The surface covered by the binder lay on a RidA family protein from Aromatoleum, where a helix, a strand and their adjoining loops brought hydrophobic and charged side chains close together.

The target sequence was: MSEITRIGGNHRMSNVVRFQNVLYLAGQVPDKADAPFADQTREVLGKVENVLNANGSRKENILSAQIFITDMRHFQTMNEVWDQWVPDGHAPARATVEARLASPGKLIEVCVIAAVAD

The starting design, a 69-residue minibinder, was: SKIEYGAKLIIERLPNGKFNVTFVFIEGGVMDVVPALREYTEEEVAELQEWLKELRAELEEKRKAAEAQ

Co-folded model of the target and the binder:
């Protein structure tokens, strides 16, 4: 079958794994842990888009987005940022759950699976 | 125009003294119904109800702004 390609990361994890025409991204978290939730969300979505663009994809090709937020009270704000970012007609399969994240002050993590463009 | 803005909590008391909570958000006519995946304490529910008052005030301002257009 097809090769598995592993791109970036370190000895514990790849930043991107490609199998056939599918990209599996490592979970993206904000670097600015003391920023307001909306800014953290914008940063994370920007990081997702940058990784996709560097790997032959784009946000229109996202198949699945698993979103973790640390508090359900952020849900409406997350959607406001998300709705401005997601292209019309290209909403991915999405799930949002509440979870404690690995680093204090990081309020959101997004795990994306995407198709390679064309 | 009848553009809907609102929010509510559906709160169910459990036999163990904790609560199930479902979050309901309505913004610009779009409704999201989100059952929480964990149980809440009485203190957490009180905090959510105070937060809900603030959210409803914000949504009312958004509704007024939308109707002024």
């Amino acid at each position: 079958m097809s090769e598995i390609t592993r791109i970036g990361g370190n000895h514990r994890m790849s930043n991107v794994v490609r199998f056939q025409n599918v990209l599996y991204l490592a979970g993206q978290v904000p670097d600015k842990a003391d920023a307001p939730f909306a800014d953290q969300t914008r940063e994370v979505l920007g990081k997702v888009e940058n990784v996709l663009n560097a790997n032959g994809s784009r946000k229109e090709n996202i198949l699945s987005a698993q979103i973790f937020i640390t508090d359900m009270r952020h849900f409406q704000t997350m959607n406001e940022v998300w709705d401005q970012w997601v292209p019309d007609g290209h909403a991915p399969a999405r799930a949002t759950v509440e979870a404690r994240l690995a680093s204090p002050g990081k309020l959101i993590e997004v795990c994306v699976i995407a198709a390679v463009a064309d | 125009s009848k553009i809907e803005y609102g929010a509510k909590l559906i709160i169910e008391r459990l036999p163990n003294g904790k609560f199930n909570v479902t979050f309901v958000f309505i913004e610009g006519g779009v409704m999201d119904v989100v059952p929480a995946l964990r149980e809440y304490t009485e203190e957490e529910v009180a905090e959510l109800q105070e937060w809900l008052k603030e959210l409803r005030a914000e949504l009312e301002e958004k509704r007024k702004a939308a109707e002024a257009q």

All structures and changes in binding described here were computed, and none was measured. The starting design could not be placed on the target with confidence. It served as the first running best, the design on which each step was made and against which it was judged.

The first step changed Val33 to Thr, in the binder's third strand. If tested, this variant was expected to come out about level with the running best. The edit exchanged a methyl for a hydroxyl, but the placement stayed uncertain and the start was retained.

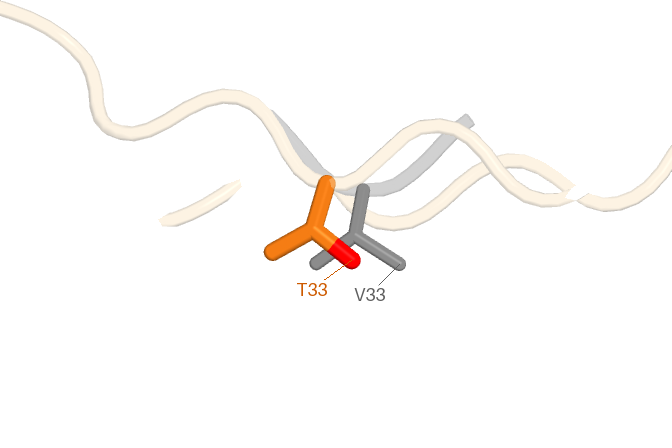
Val33 to Thr, with no target residue near enough to draw; close-ups show old side chains in gray, new ones in orange and target residues in blue. Only one of the repeated predictions is pictured each time, with dashes for its possible hydrogen bonds; the text follows the consensus of the predictions, so the two can differ.

The variant carrying Gln49 to Arg, in the binder's helix, seemed no different as a binder when modelled. The added charge brought no reliable pose, and the edit was dropped.

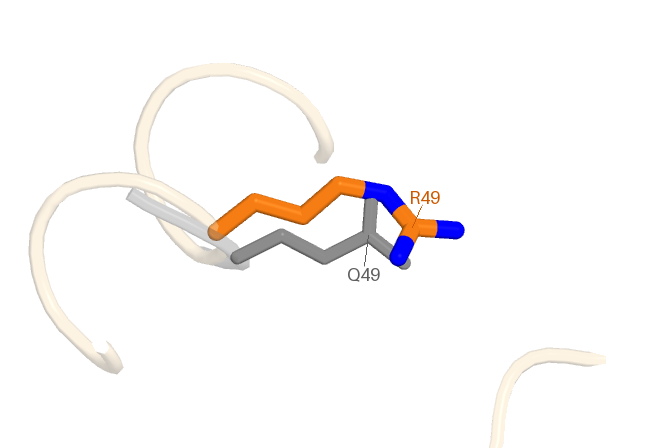
Gln49 to Arg, with no target residue near enough to draw.

Phe23 to Tyr and Glu27 to His, both in the second strand, were together predicted to be roughly equivalent to the running best. No contacts could be assigned reliably, and neither edit was kept.

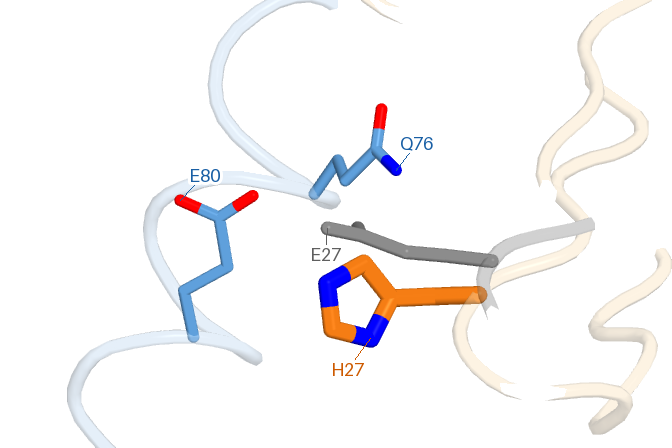
Glu27 to His, with target Gln76 and Glu80.

Changing Phe25 to Tyr in that strand and Trp51 to Thr in the helix was predicted to hurt binding. Without a dependable pose, contacts could not explain the decline, and the pair was discarded.

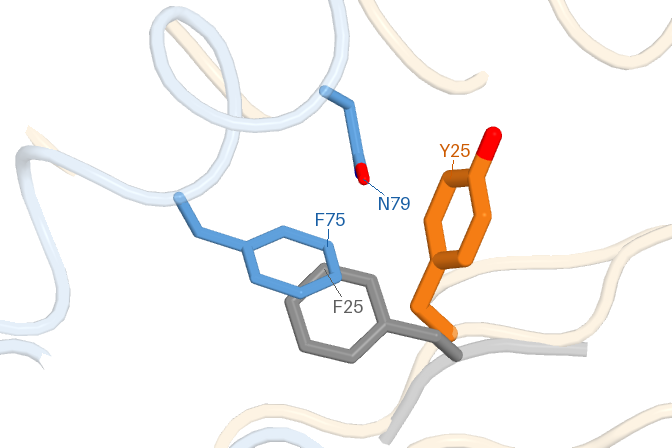
Phe25 to Tyr, with target Phe75 and Asn79 and the old binder laid onto the new pose.

The next step made two helical edits, Leu55 to Gln and Lys62 to Asn, and was expected to fall behind the running best. The placement again remained too uncertain to suggest a cause, so the start still stood.

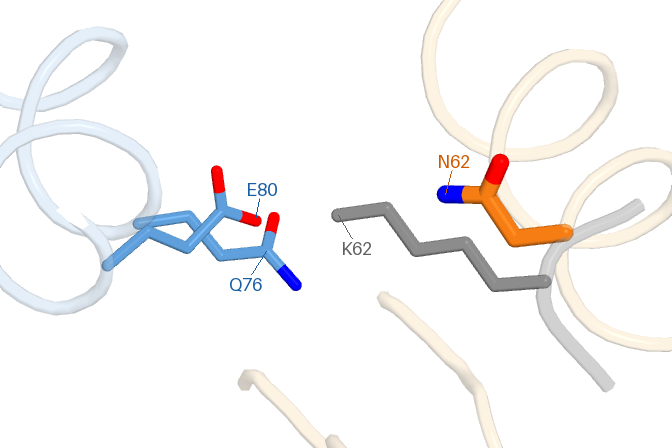
Lys62 to Asn, with target Gln76 and Glu80.

With Glu27 to Val in the second strand and Leu48 to Arg in the helix, the modelled variant appeared a far stronger binder. A defined pose emerged, in which Arg48 lay against target Met72 and Arg73, despite sharing the latter's positive charge. Val27 made no consistent target contact, although removing an acid there may have mattered. The credit could not be divided, and both edits entered the new running best.

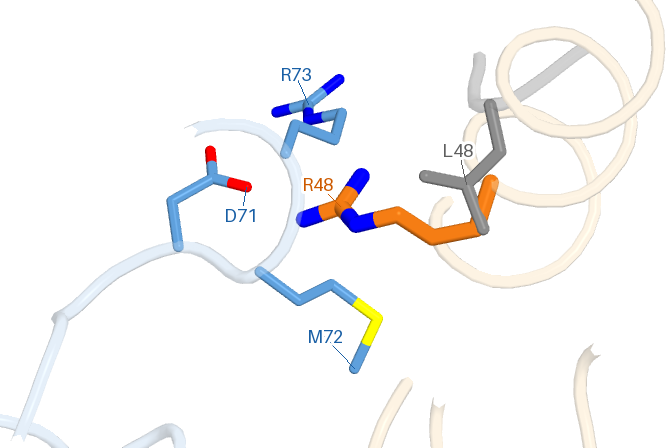
Leu48 to Arg, with target Asp71, Met72 and Arg73.

Ala36 to Pro, in the loop after the third strand, was predicted to be far worse. Ala36 had rested against target Glu98, whereas proline found no lasting contact and the pose shifted. Binder Asp32 lost its salt bridge to target Arg94, and binder Val34 left target Thr96 and Val97. New contacts of binder Val34 and Leu37 with target Met72, and a salt bridge from binder Lys62 to target Glu80, evidently did not compensate. Proline's constrained backbone may have distorted the loop, and it was rejected.

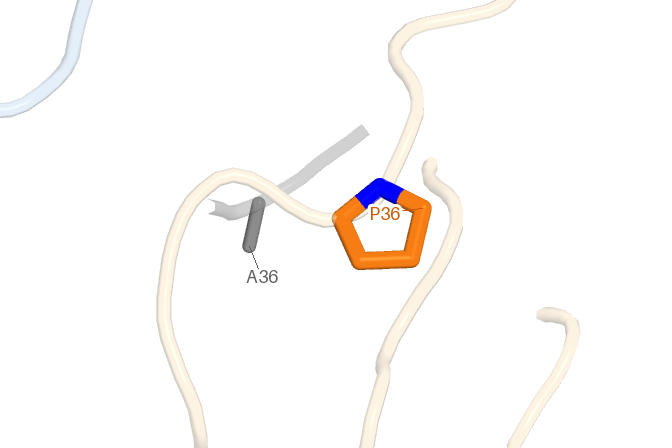
Ala36 to Pro, with the old binder laid onto the new pose and no target residue near enough to draw.

Combining Leu9 to Phe, in the first strand, with Ala36 to Arg was predicted to hurt binding severely. Leu9 had only grazed target Met72, while Ala36 had adjoined target Glu98. Arginine might in principle have paired with that acid, yet the variant had no reliable pose. Crowding was plausible, though neither edit was isolated, and both were dropped.

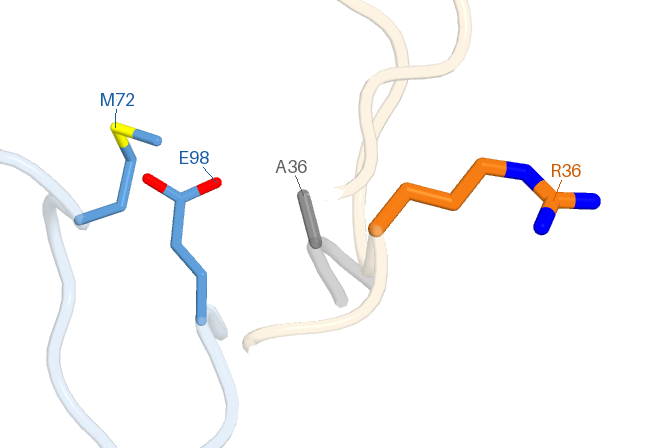
Ala36 to Arg, with target Met72 and Glu98.

Phe25 to Tyr, now made alone, was expected to come out ahead of the running best. The ring kept its contact with target Phe75 and also reached Gln76. Tyrosine probably suited this border between an aromatic and a polar residue, and it was carried forward. Its earlier appearance, alongside Thr51 in a binder with no settled pose, had been a poor guide to its effect here.

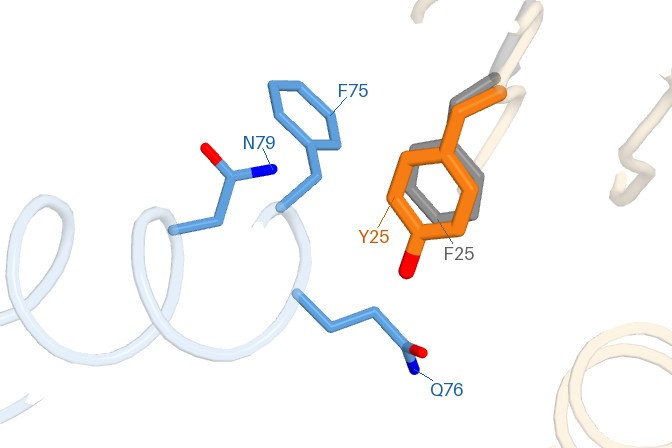
Phe25 to Tyr, with target Phe75, Gln76 and Asn79.

The variant with Phe23 to Gly in the second strand and Tyr40 to His in the loop seemed a much weaker binder in the model. Phe23 had covered target Met72 and Phe75, and Tyr40 had leaned on target Glu98 and hydrogen bonded to it. Losing either the hydrophobic ring or the hydroxyl could have explained why the pose became uncertain. Neither edit was kept.

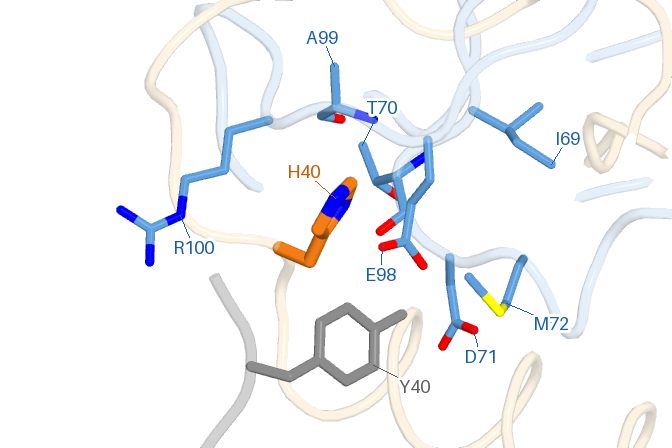
Tyr40 to His, laid onto the earlier design's pose, with target residues including Met72, Glu98 and Ala99.

Glu47 to Trp, in the helix, was computed to be far worse than the running best. The glutamate had made only marginal contact with target Arg73, yet the variant could no longer be placed reliably. So light a contact hardly explained the loss, though lost charge attraction or added bulk may have contributed. Glu47 stayed.

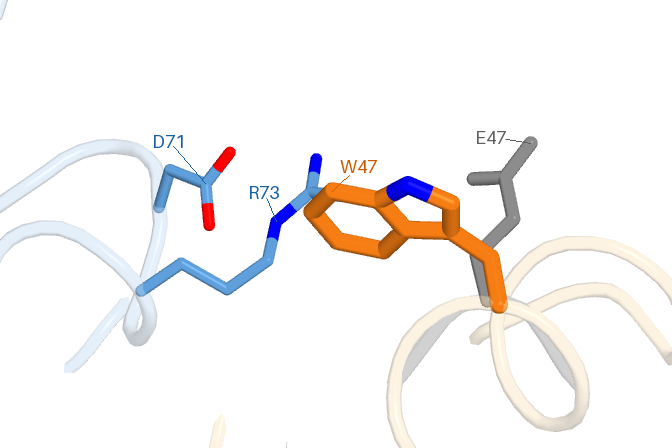
Glu47 to Trp, laid onto the earlier design's pose, with target Asp71 and Arg73.

Leu9 to Tyr together with Trp51 to Phe was predicted to weaken binding. Tyr9 met target Met72 more fully than leucine had. However, Phe51 retained only target Arg73, where tryptophan had also reached Met72, and binder Arg48 lost Met72 as well. The gain at the first strand apparently failed to offset the losses along the helix, and the pair was set aside.

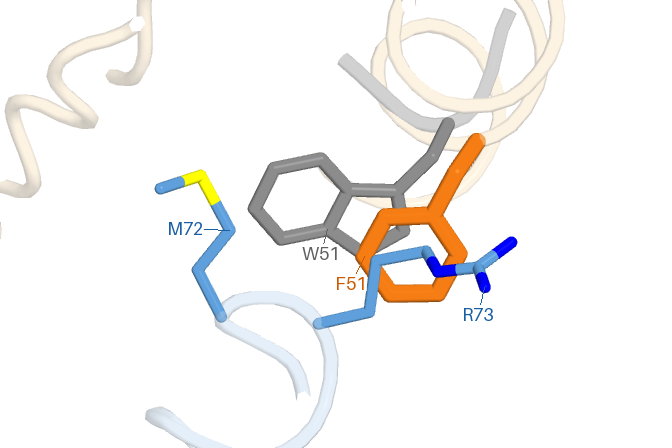
Trp51 to Phe, with target Met72 and Arg73.

A variant bearing Phe23 to Tyr and Ala36 to Gly was expected to finish far behind the running best. Tyr23 kept target Met72 but lost Phe75, and Gly36 no longer held target Glu98. Binder Val34 gained Met72, but binder Val21 lost it, binder Leu37 left target Ala99, and the salt bridge from binder Asp32 to target Arg94 broke. A hydroxyl in a hydrophobic patch or a more flexible loop could each have been responsible. Both edits were discarded.

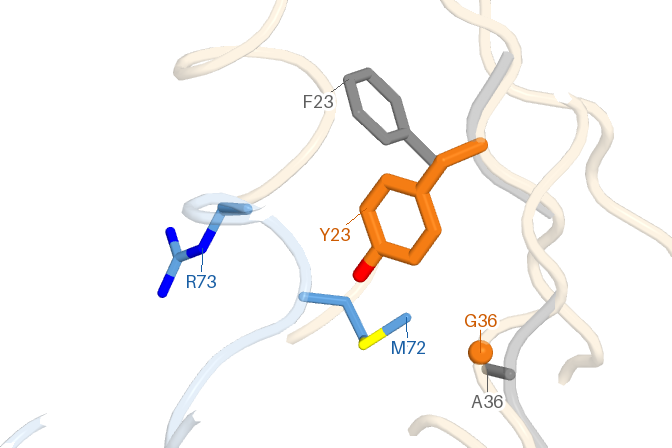
Phe23 to Tyr and Ala36 to Gly, with target Met72 and Arg73 and the old binder laid onto the new pose.

Modelled with Ala36 to Ser and Arg48 to Tyr, the design appeared a stronger binder. Ser36 preserved the contact with target Glu98 and added a hydrogen bond to it. Arg48, which by then formed a salt bridge with target Asp71, had remained close to the like charge of Arg73. Tyr48 hydrogen bonded to both and still lay against Met72 and Arg73. Binder Glu47 also gained a salt bridge to Arg73, perhaps helped by the departure of the neighbouring positive charge.

Elsewhere, binder Arg38 was no longer near the like charge of target Arg100, while binder Trp51 and Leu55 lost target Met72 and Gln76, respectively. Better polar pairing probably outweighed these losses, though neither edit could be credited alone. Both were carried forward.

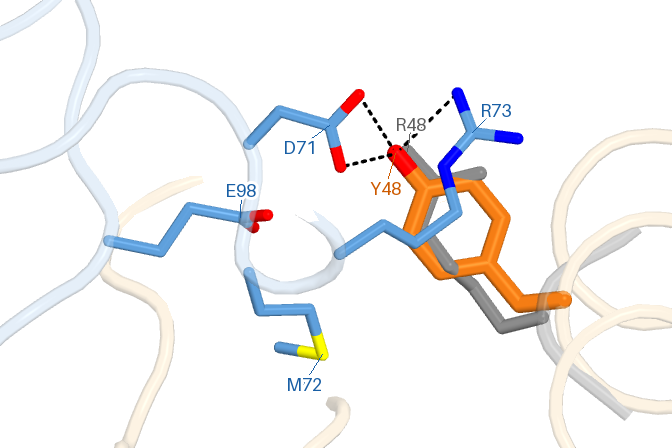
Arg48 to Tyr, with target Asp71, Met72, Arg73 and Glu98.

Asp32 to Arg, in the third strand, was predicted to be much worse. The aspartate had touched target Phe75 and formed a salt bridge with Arg94. Reversing its charge presumably turned attraction into repulsion, and no trustworthy pose remained. The edit was rejected.

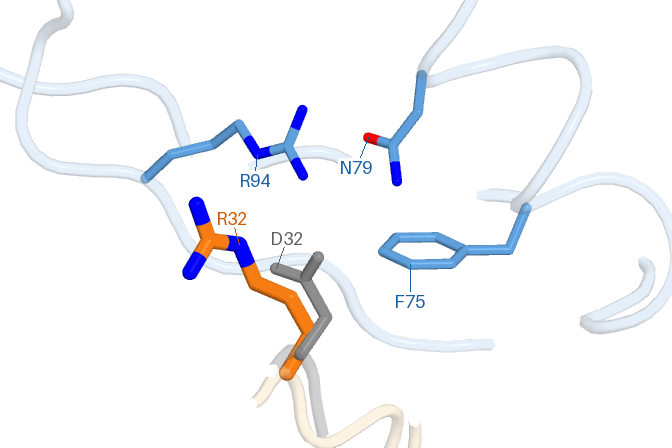
Asp32 to Arg, laid onto the earlier design's pose, with target Phe75, Asn79 and Arg94.

Asp32 to Phe with Val34 to Asn, in the same strand, was predicted to harm binding greatly. The first removed the acidic partner of target Arg94, and the second put a polar amide where valine had nestled against target Phe75, Thr96 and Val97. Either could have accounted for the loss of a defined pose, and neither was retained.

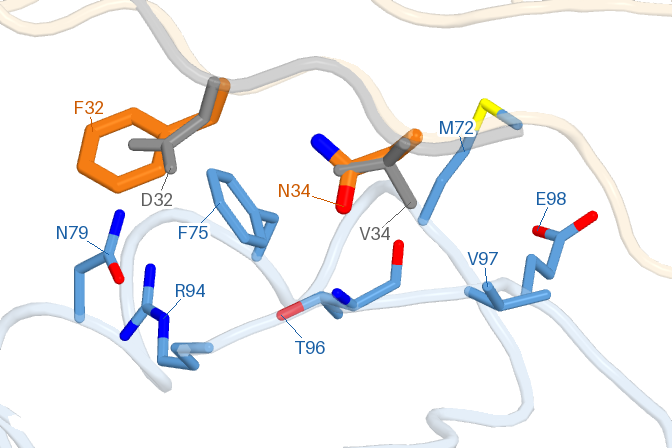
Asp32 to Phe and Val34 to Asn, laid onto the earlier design's pose, with target residues including Phe75, Arg94, Thr96 and Val97.

Ser36 to Asn was expected to come out far behind the running best. Serine had hydrogen bonded to target Glu98, and although asparagine could also donate such bonds, the placement became uncertain. The larger amide probably did not fit the space, so serine was kept.

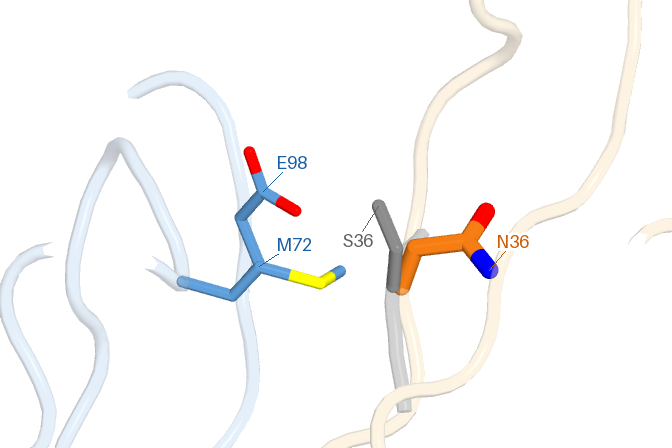
Ser36 to Asn, with target Met72 and Glu98.

The best design overall thus carried Phe25 to Tyr, Glu27 to Val, Ala36 to Ser and Leu48 to Tyr. It had a confidently modelled interface and was predicted to bind far better than the start.

Its sequence was: SKIEYGAKLIIERLPNGKFNVTFVYIVGGVMDVVPSLREYTEEEVAEYQEWLKELRAELEEKRKAAEAQ

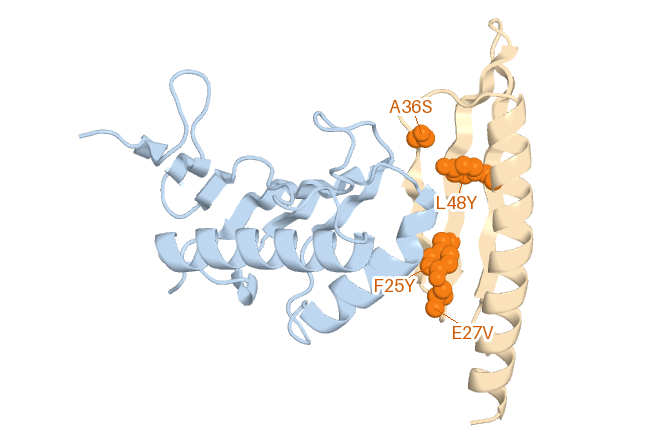
The final complex, with the target in pale blue, the binder in pale orange and side chains differing from the start as orange spheres.

Taken together, the predictions favoured a hydrophobic centre with a well-matched polar rim. Binder Val21, Phe23, Tyr25 and Val34 covered the patch formed by target Met72, Phe75, Thr96 and Val97, while binder Tyr25 and Glu58 reached Gln76. Binder Pro35 and Leu37 made backbone hydrogen bonds to target Glu98, whose other partners were binder Ser36, Arg38 and Tyr40. At the rim, the preferred designs placed an acid at binder position 32 for target Arg94 and another at 47 for Arg73. They had tyrosine at 48, spanning target Asp71 and Arg73, and tryptophan at 51 against Arg73.

The predictions disfavoured replacing either acid, and suggested that position 36 needed a small side chain, alanine or serine, rather than glycine, proline or anything larger. They also argued against shrinking Phe23 or Trp51, replacing Tyr40, or making positions 23 and 34 more polar, although these cautions rested on paired edits alone.